The starting design is a 63-residue minibinder with three helices, aimed at transcription factor TFIID from Colletotrichum, or possibly one domain of it.

Starting design: MSEEEIIKAIILLSGFFPVFLEIFGGKYSKEQLKEEFRQAVYGISKEYKNDKDVDKLIDFMFA

Target: MVTTITEWYRNVVVTATTGCRLDLQLISTHARNAEYNPKRFAAVIMRIREPKTTALIFASGKMVVTGAKAQRDAWTACRKFSRILQKLGFSTEIADFKVQNIVSSFDCKFPIRLEGIALAKFGSVSYEPELFPGLVYRVQIPKVVVLMFASGKVVLTGAKSKDDIYRAFSAIWPWLQGFRVIHDKSISQTNGH

Modelled complex:
């Protein structure tokens, strides 16, 4: 069960600080994998290939690292980005490393009656298929947002730990199973599809 | 938008965007995909609905 949940990880987003202010123009001029257009965005965008991740680096020394599939990879990436900045002459030291968002997805392998869930969960669910085909369910404890699609695909966002994902999954799994679309030739004339 | 508010928005947007593209990337034109993404983001975080700074970030991501 535990290894199953980490297989759902699609993106682990972390923040950290470098402990010093950064000259973003200097970074963009001397780093090969850096993009910086301050007219459009107030951060340097820097990428590394291993682990394949992207850092958004602010003049304050704060950075957001995204693209990792595991927390260990996000930490490794933070250290690699810090080392790149050190080679450019900044006295960086990674501090305040924090997992901020674990985006996960799974396929429950059956279609789901989203309108049924929306009617049963009145007040805690948003389902407006004319605007967005997914049903949005906000779990309050832990604070996680679940997107459910009629195909059976499910996305969880806002979790900060594996335990958050497990708790949110436990809350929604009975509803996913209770509203599965069942197609059976033997009963298609009476109860449909 | 303060730096802290921008970072909070980036945490959501950068986290969700790749997963959204995996699900929807082959189904829509680029402009339709951006509008669907915007609606999904508004659904996840209602405070971002009609937020000019968040809309600018979304436009940047699709540029």

The binder's first helix lies across the target's strands, meeting hydrophobic patches around target F58 and L147 and a polar stretch at N11 and N101. Its second helix reaches target F132 and R138, and its third sits by the target loop bearing R40 and F41. All structures here, and all verdicts on how a swap affects binding, are computed rather than measured. Each step alters the parent sequence, meaning the best binder so far.

## Step 1: S14T and F60E

Binder S14, in the first helix, rests on target T66 and forms backbone hydrogen bonds with N11 and T66. Binder F60, in the third, lies against target R40, F41 and I45. What happens when they become threonine and glutamate?

Result: Predicted affinity is higher, and both swaps are kept. T14 retains the N11 bond and T66 packing, while E60 contacts only R40, forming a salt bridge. Binder I23 and Q39 also gain contacts with target F149 and L131, respectively. Charge pairing may help, but neither swap is tested alone.

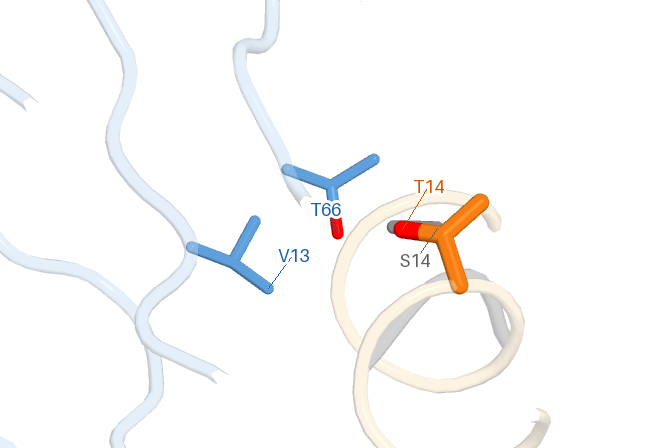
S14T beside target V13 and T66, with the old side chain gray, the new one orange and target residues blue. The close-ups each come from a single predicted structure, whose polar contacts are dashed; only those that persist from model to model count as bonds in the text.

## Step 2: F16V and E22Y

In the first helix, binder F16 sits against target L147 and V155, while binder E22 only grazes target R10. How do a smaller valine and an aromatic tyrosine fare?

Result: The variant underperforms badly in silico and is dropped. It cannot be placed reliably on the target. Valine may leave the ring's hydrophobic space unfilled, though the tyrosine could also contribute.

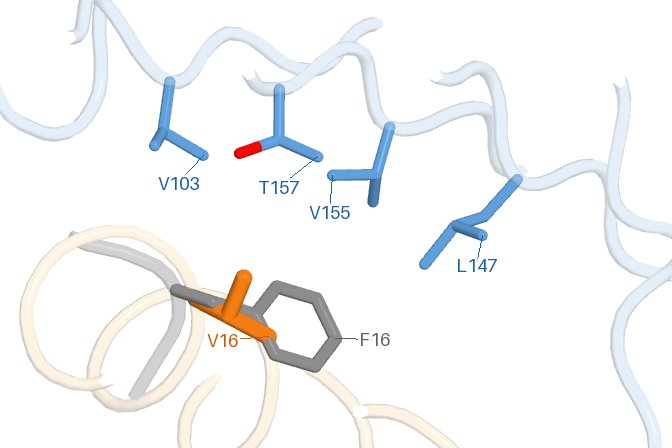
F16V overlaid on the parent's pose, near target V103, L147, V155 and T157.

## Step 3: L12M

Binder L12, in the first helix, makes only glancing contact with target N101. Does exchanging it for the flexible, unbranched methionine matter?

Result: Predicted binding is much weaker, with no dependable placement, so L12 stays. Its slight target contact does not explain this; perhaps leucine supports the binder's own fold.

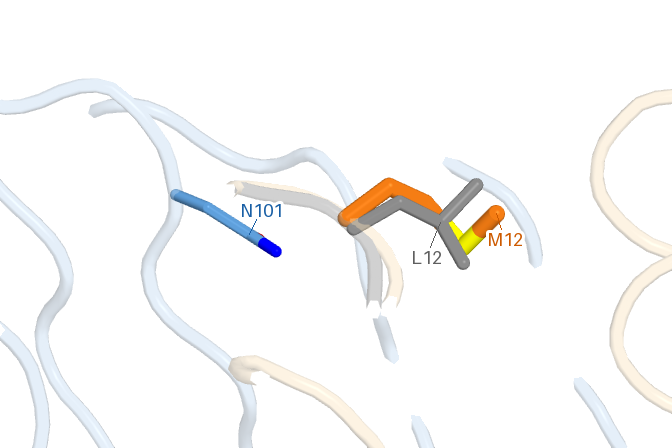
L12M overlaid on the parent's pose, beside target N101.

## Step 4: I10V and G15L

Binder I10 nestles against target F41, L56 and V64, and binder G15 shares a backbone hydrogen bond with target N11. What follows from shrinking one first-helix residue to valine and enlarging the other to leucine?

Result: The pair is predicted to impair binding severely and is discarded. No trustworthy bound arrangement emerges. Leucine may crowd the target's strands and valine may pack less fully, but the effects cannot be separated.

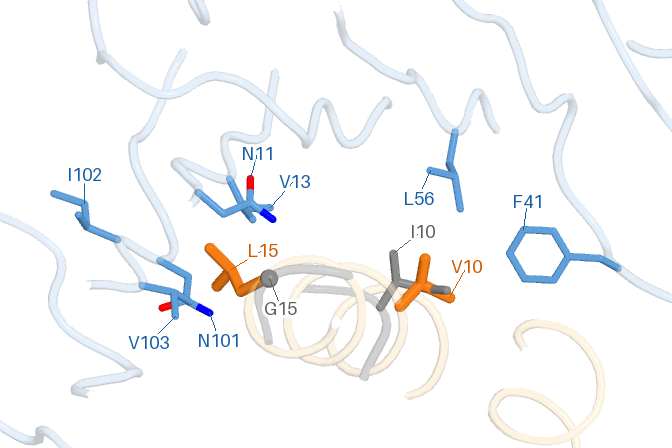
G15L and I10V overlaid on the parent's pose, near target N11, V13, F41, L56 and N101.

## Step 5: I11Q

Binder I11, in the first helix, contacts target V13, T15, Q100 and N101, with a backbone hydrogen bond to N101. Does glutamine suit these partly polar surroundings?

Result: Predicted affinity is far lower and the binder's position becomes uncertain, so I11 remains. Isoleucine probably covers V13 and the nonpolar parts of its neighbours in a way an amide cannot.

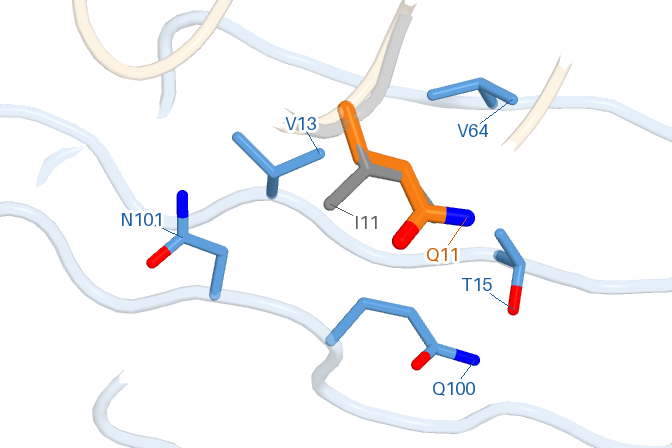
I11Q among target V13, T15, V64, Q100 and N101.

## Step 6: G15N

Binder G15 lies close enough to target N11 for a backbone hydrogen bond. What does asparagine, with hydrogen-bonding groups of its own, do here?

Result: This swap greatly underperforms in silico, yields no convincing complex and is set aside. The helix likely approaches too closely to leave room for a sizeable side chain, which also fits the earlier leucine variant.

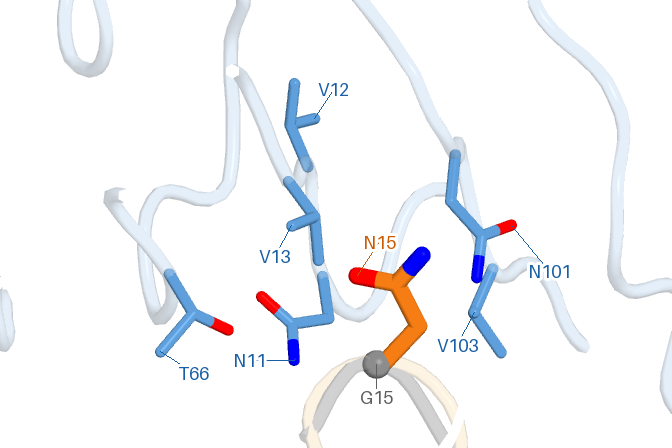
G15N overlaid on the parent's pose, near target N11, V13, T66, N101 and V103.

## Step 7: I44A

From the second helix, binder I44 presses against target V145, L147 and T157 and makes a backbone hydrogen bond with R138. How does the small, helix-friendly alanine compare?

Result: Binding is predicted to be much weaker, and the parent sequence stands. The variant's placement is unresolved, but a lone methyl group probably cannot cover this largely hydrophobic strand surface.

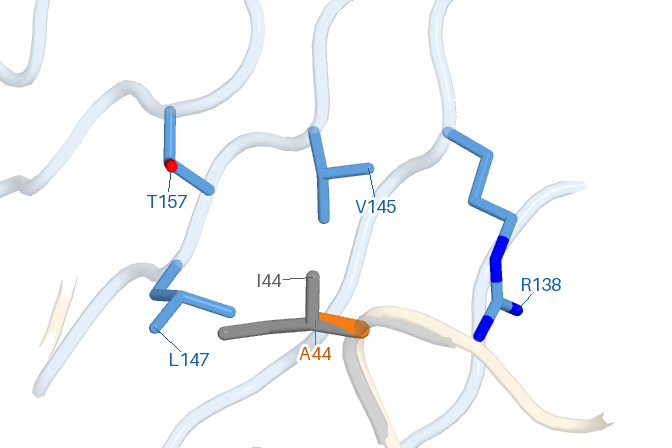
I44A overlaid on the parent's pose, near target R138, V145, L147 and T157.

## Step 8: I11W

Binder I11 sits among target V13, T15, Q100 and N101. What if tryptophan brings a larger hydrophobic surface to this spot?

Result: Tryptophan is predicted to impair binding sharply, leaving no reliable model of the complex, and is not kept. Together with the glutamine result, this suggests the site needs a side chain both nonpolar and compact.

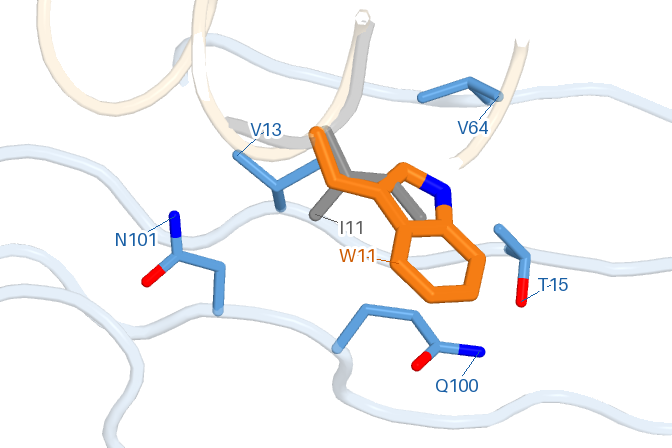
I11W overlaid on the parent's pose, among target V13, T15, V64, Q100 and N101.

## Step 9: F16Q

The ring of binder F16 lies over target L147 and V155. What is the effect of putting glutamine there?

Result: Predicted affinity is lower, so F16 stays. Where the variant sits is unclear. A polar amide is probably a poor partner for these aliphatic residues, and lost hydrophobic coverage would fit the valine variant too.

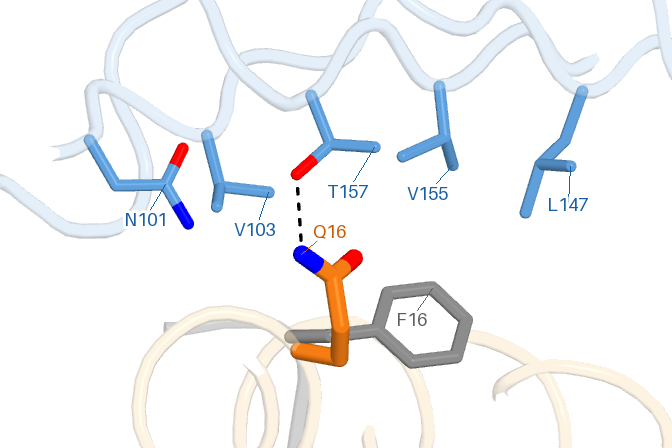
F16Q near target N101, V103, L147, V155 and T157.

## Step 10: K46P

Binder K46, in the loop after the second helix, leans on target R138, bringing positive charges together. How does the rigid, uncharged proline fare?

Result: The swap is predicted to improve binding and joins the parent sequence. P46 still touches R138, so relief of charge repulsion is the likely reason. Proline may also steady the loop.

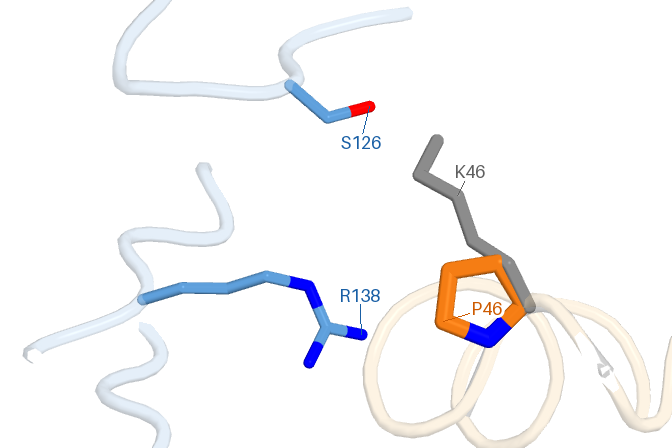
K46P beside target S126 and R138.

## Step 11: F24V

Binder F24, late in the first helix, meets target F132 and P133 in a loop and F149 on a strand. What happens with valine, also hydrophobic but smaller?

Result: Predicted binding is far weaker, and F24 is retained. V24 makes no lasting contact with the target, probably because it is too short to reach this cluster of rings.

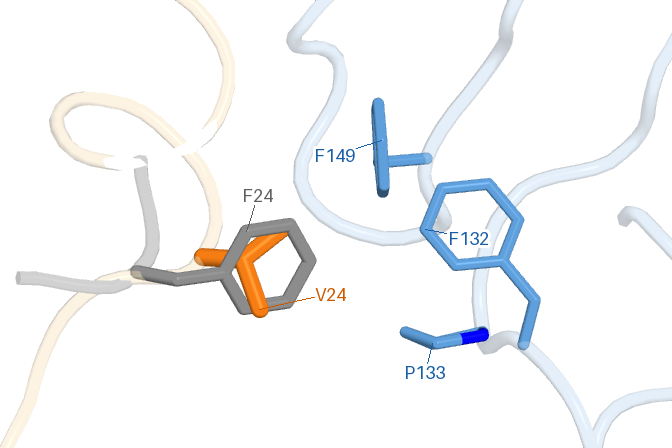
F24V near target F132, P133 and F149.

## Step 12: A40M

Binder A40, in the second helix, rests against target F132. What does methionine's longer reach do?

Result: The variant underperforms by a wide margin in silico and is dropped. M40 touches target L147 as well as F132, but binder I11 loses contact with target T15. The added bulk may shift how the binder sits, so a new contact need not mean a better fit.

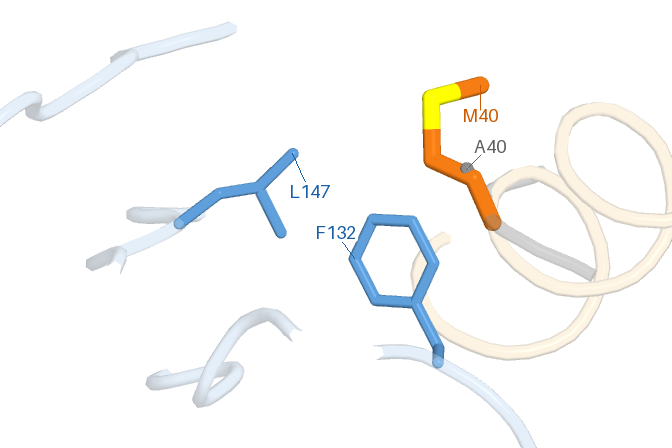
A40M beside target F132 and L147.

## Step 13: F20M and F24R

In the first helix, binder F20 has no consistent target contact, whereas binder F24 engages target F132, P133 and F149. How do methionine and arginine serve in their places?

Result: Predicted affinity is much lower, and neither swap is kept. M20 reaches F132, but R24 only brushes P133 and F149. Losing the F24 ring is a plausible cause, given the valine result, though F20M may contribute.

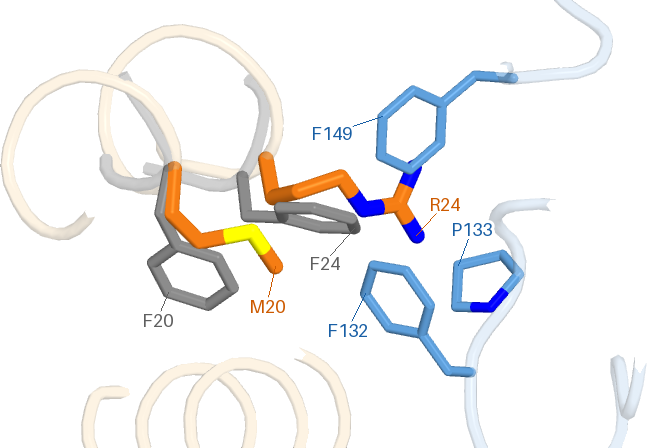
F24R and F20M near target F132, P133 and F149.

## Step 14: I10L

In the parent sequence, binder I10 contacts target F41, L56 and V64. Does leucine, the same size but branched differently, change anything?

Result: Predicted binding is much stronger, and L10 is carried forward. It keeps F41 and L56 and trades V64 for target F58, while binder I11 loses contact with target V13. Branching farther from the backbone may fit this patch better, and leucine generally favors helices more than isoleucine or valine does.

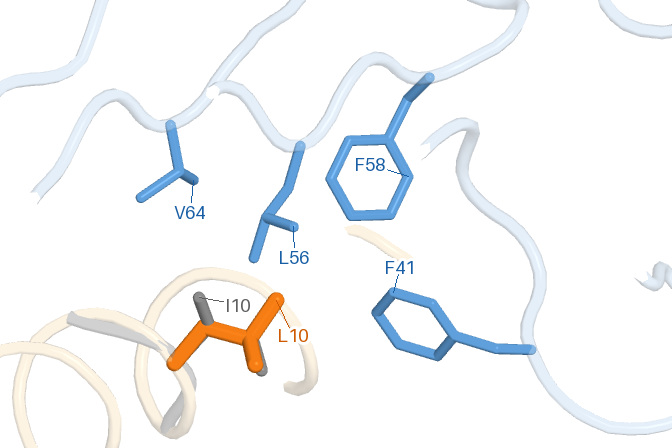
I10L among target F41, L56, F58 and V64.

## Step 15: E36I

Binder E36, in the second helix, skims the target loop of L131, F132 and P133. What comes of replacing its charged side chain with isoleucine?

Result: The variant outperforms the parent sequence in silico and replaces it. I36 settles against F132, and binder I11 regains target V13. A nonpolar side chain probably suits this hydrophobic loop better than a carboxylate.

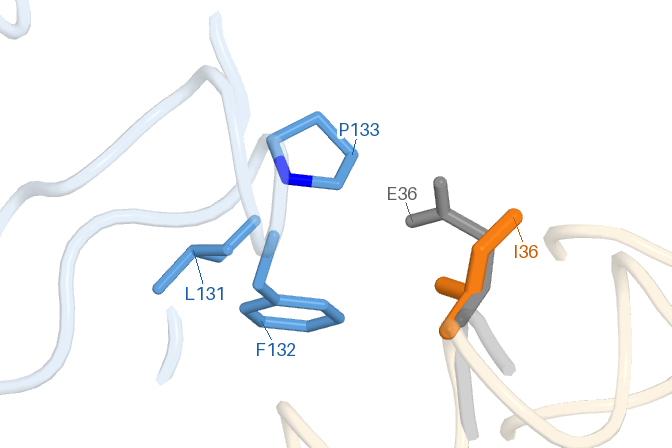
E36I beside target L131, F132 and P133.

## Step 16: I23A

Binder I23, in the first helix, lies against target F149 and K153. What does trimming it to alanine do?

Result: Predicted binding is essentially unchanged, and the parent sequence keeps I23. A23 has no persistent target contact, which suggests that the packing it gives up contributes little.

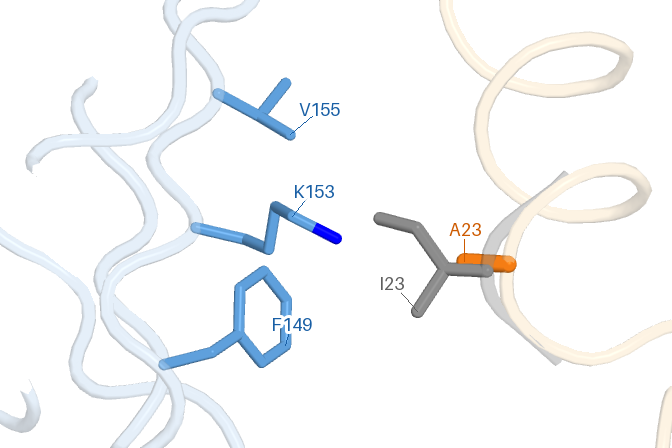
I23A near target F149, K153 and V155.

## What this target wants

The best design overall carries I10L, S14T, E36I, K46P and F60E. Its predicted affinity is far higher than the starting design's, and its interface is modelled with confidence.

Final design: MSEEEIIKALILLTGFFPVFLEIFGGKYSKEQLKEIFRQAVYGISPEYKNDKDVDKLIDEMFA

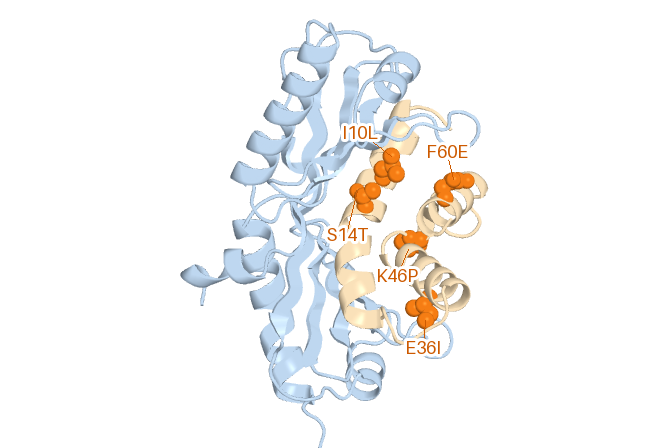
The whole final complex, with the target pale blue, the binder pale orange and side chains that differ from the start as orange spheres.

The predictions favor a first helix fitted closely to the target's strands: leucine at binder position 10 against target F41, L56 and F58, a compact hydrophobic residue at 11, and glycine at 15 beside target N11. They also favor phenylalanine at binder 16, over target L147, and at binder 24, among target F132, P133 and F149. Binder position 23 tolerates trimming, whereas L12 is best retained despite its slight contact.

Farther along the binder, the preferred residues are isoleucine at 36 and a small alanine at 40 against target F132, isoleucine at 44 on the strands, and an uncharged proline at 46 beside target R138. Binder T14 and E60 are supported only as a pair. The predictions argue against bulk at binder positions 11, 15 and 40, polar side chains at 11 and 16, short ones at 24 and 44, and probably positive charge next to target R138.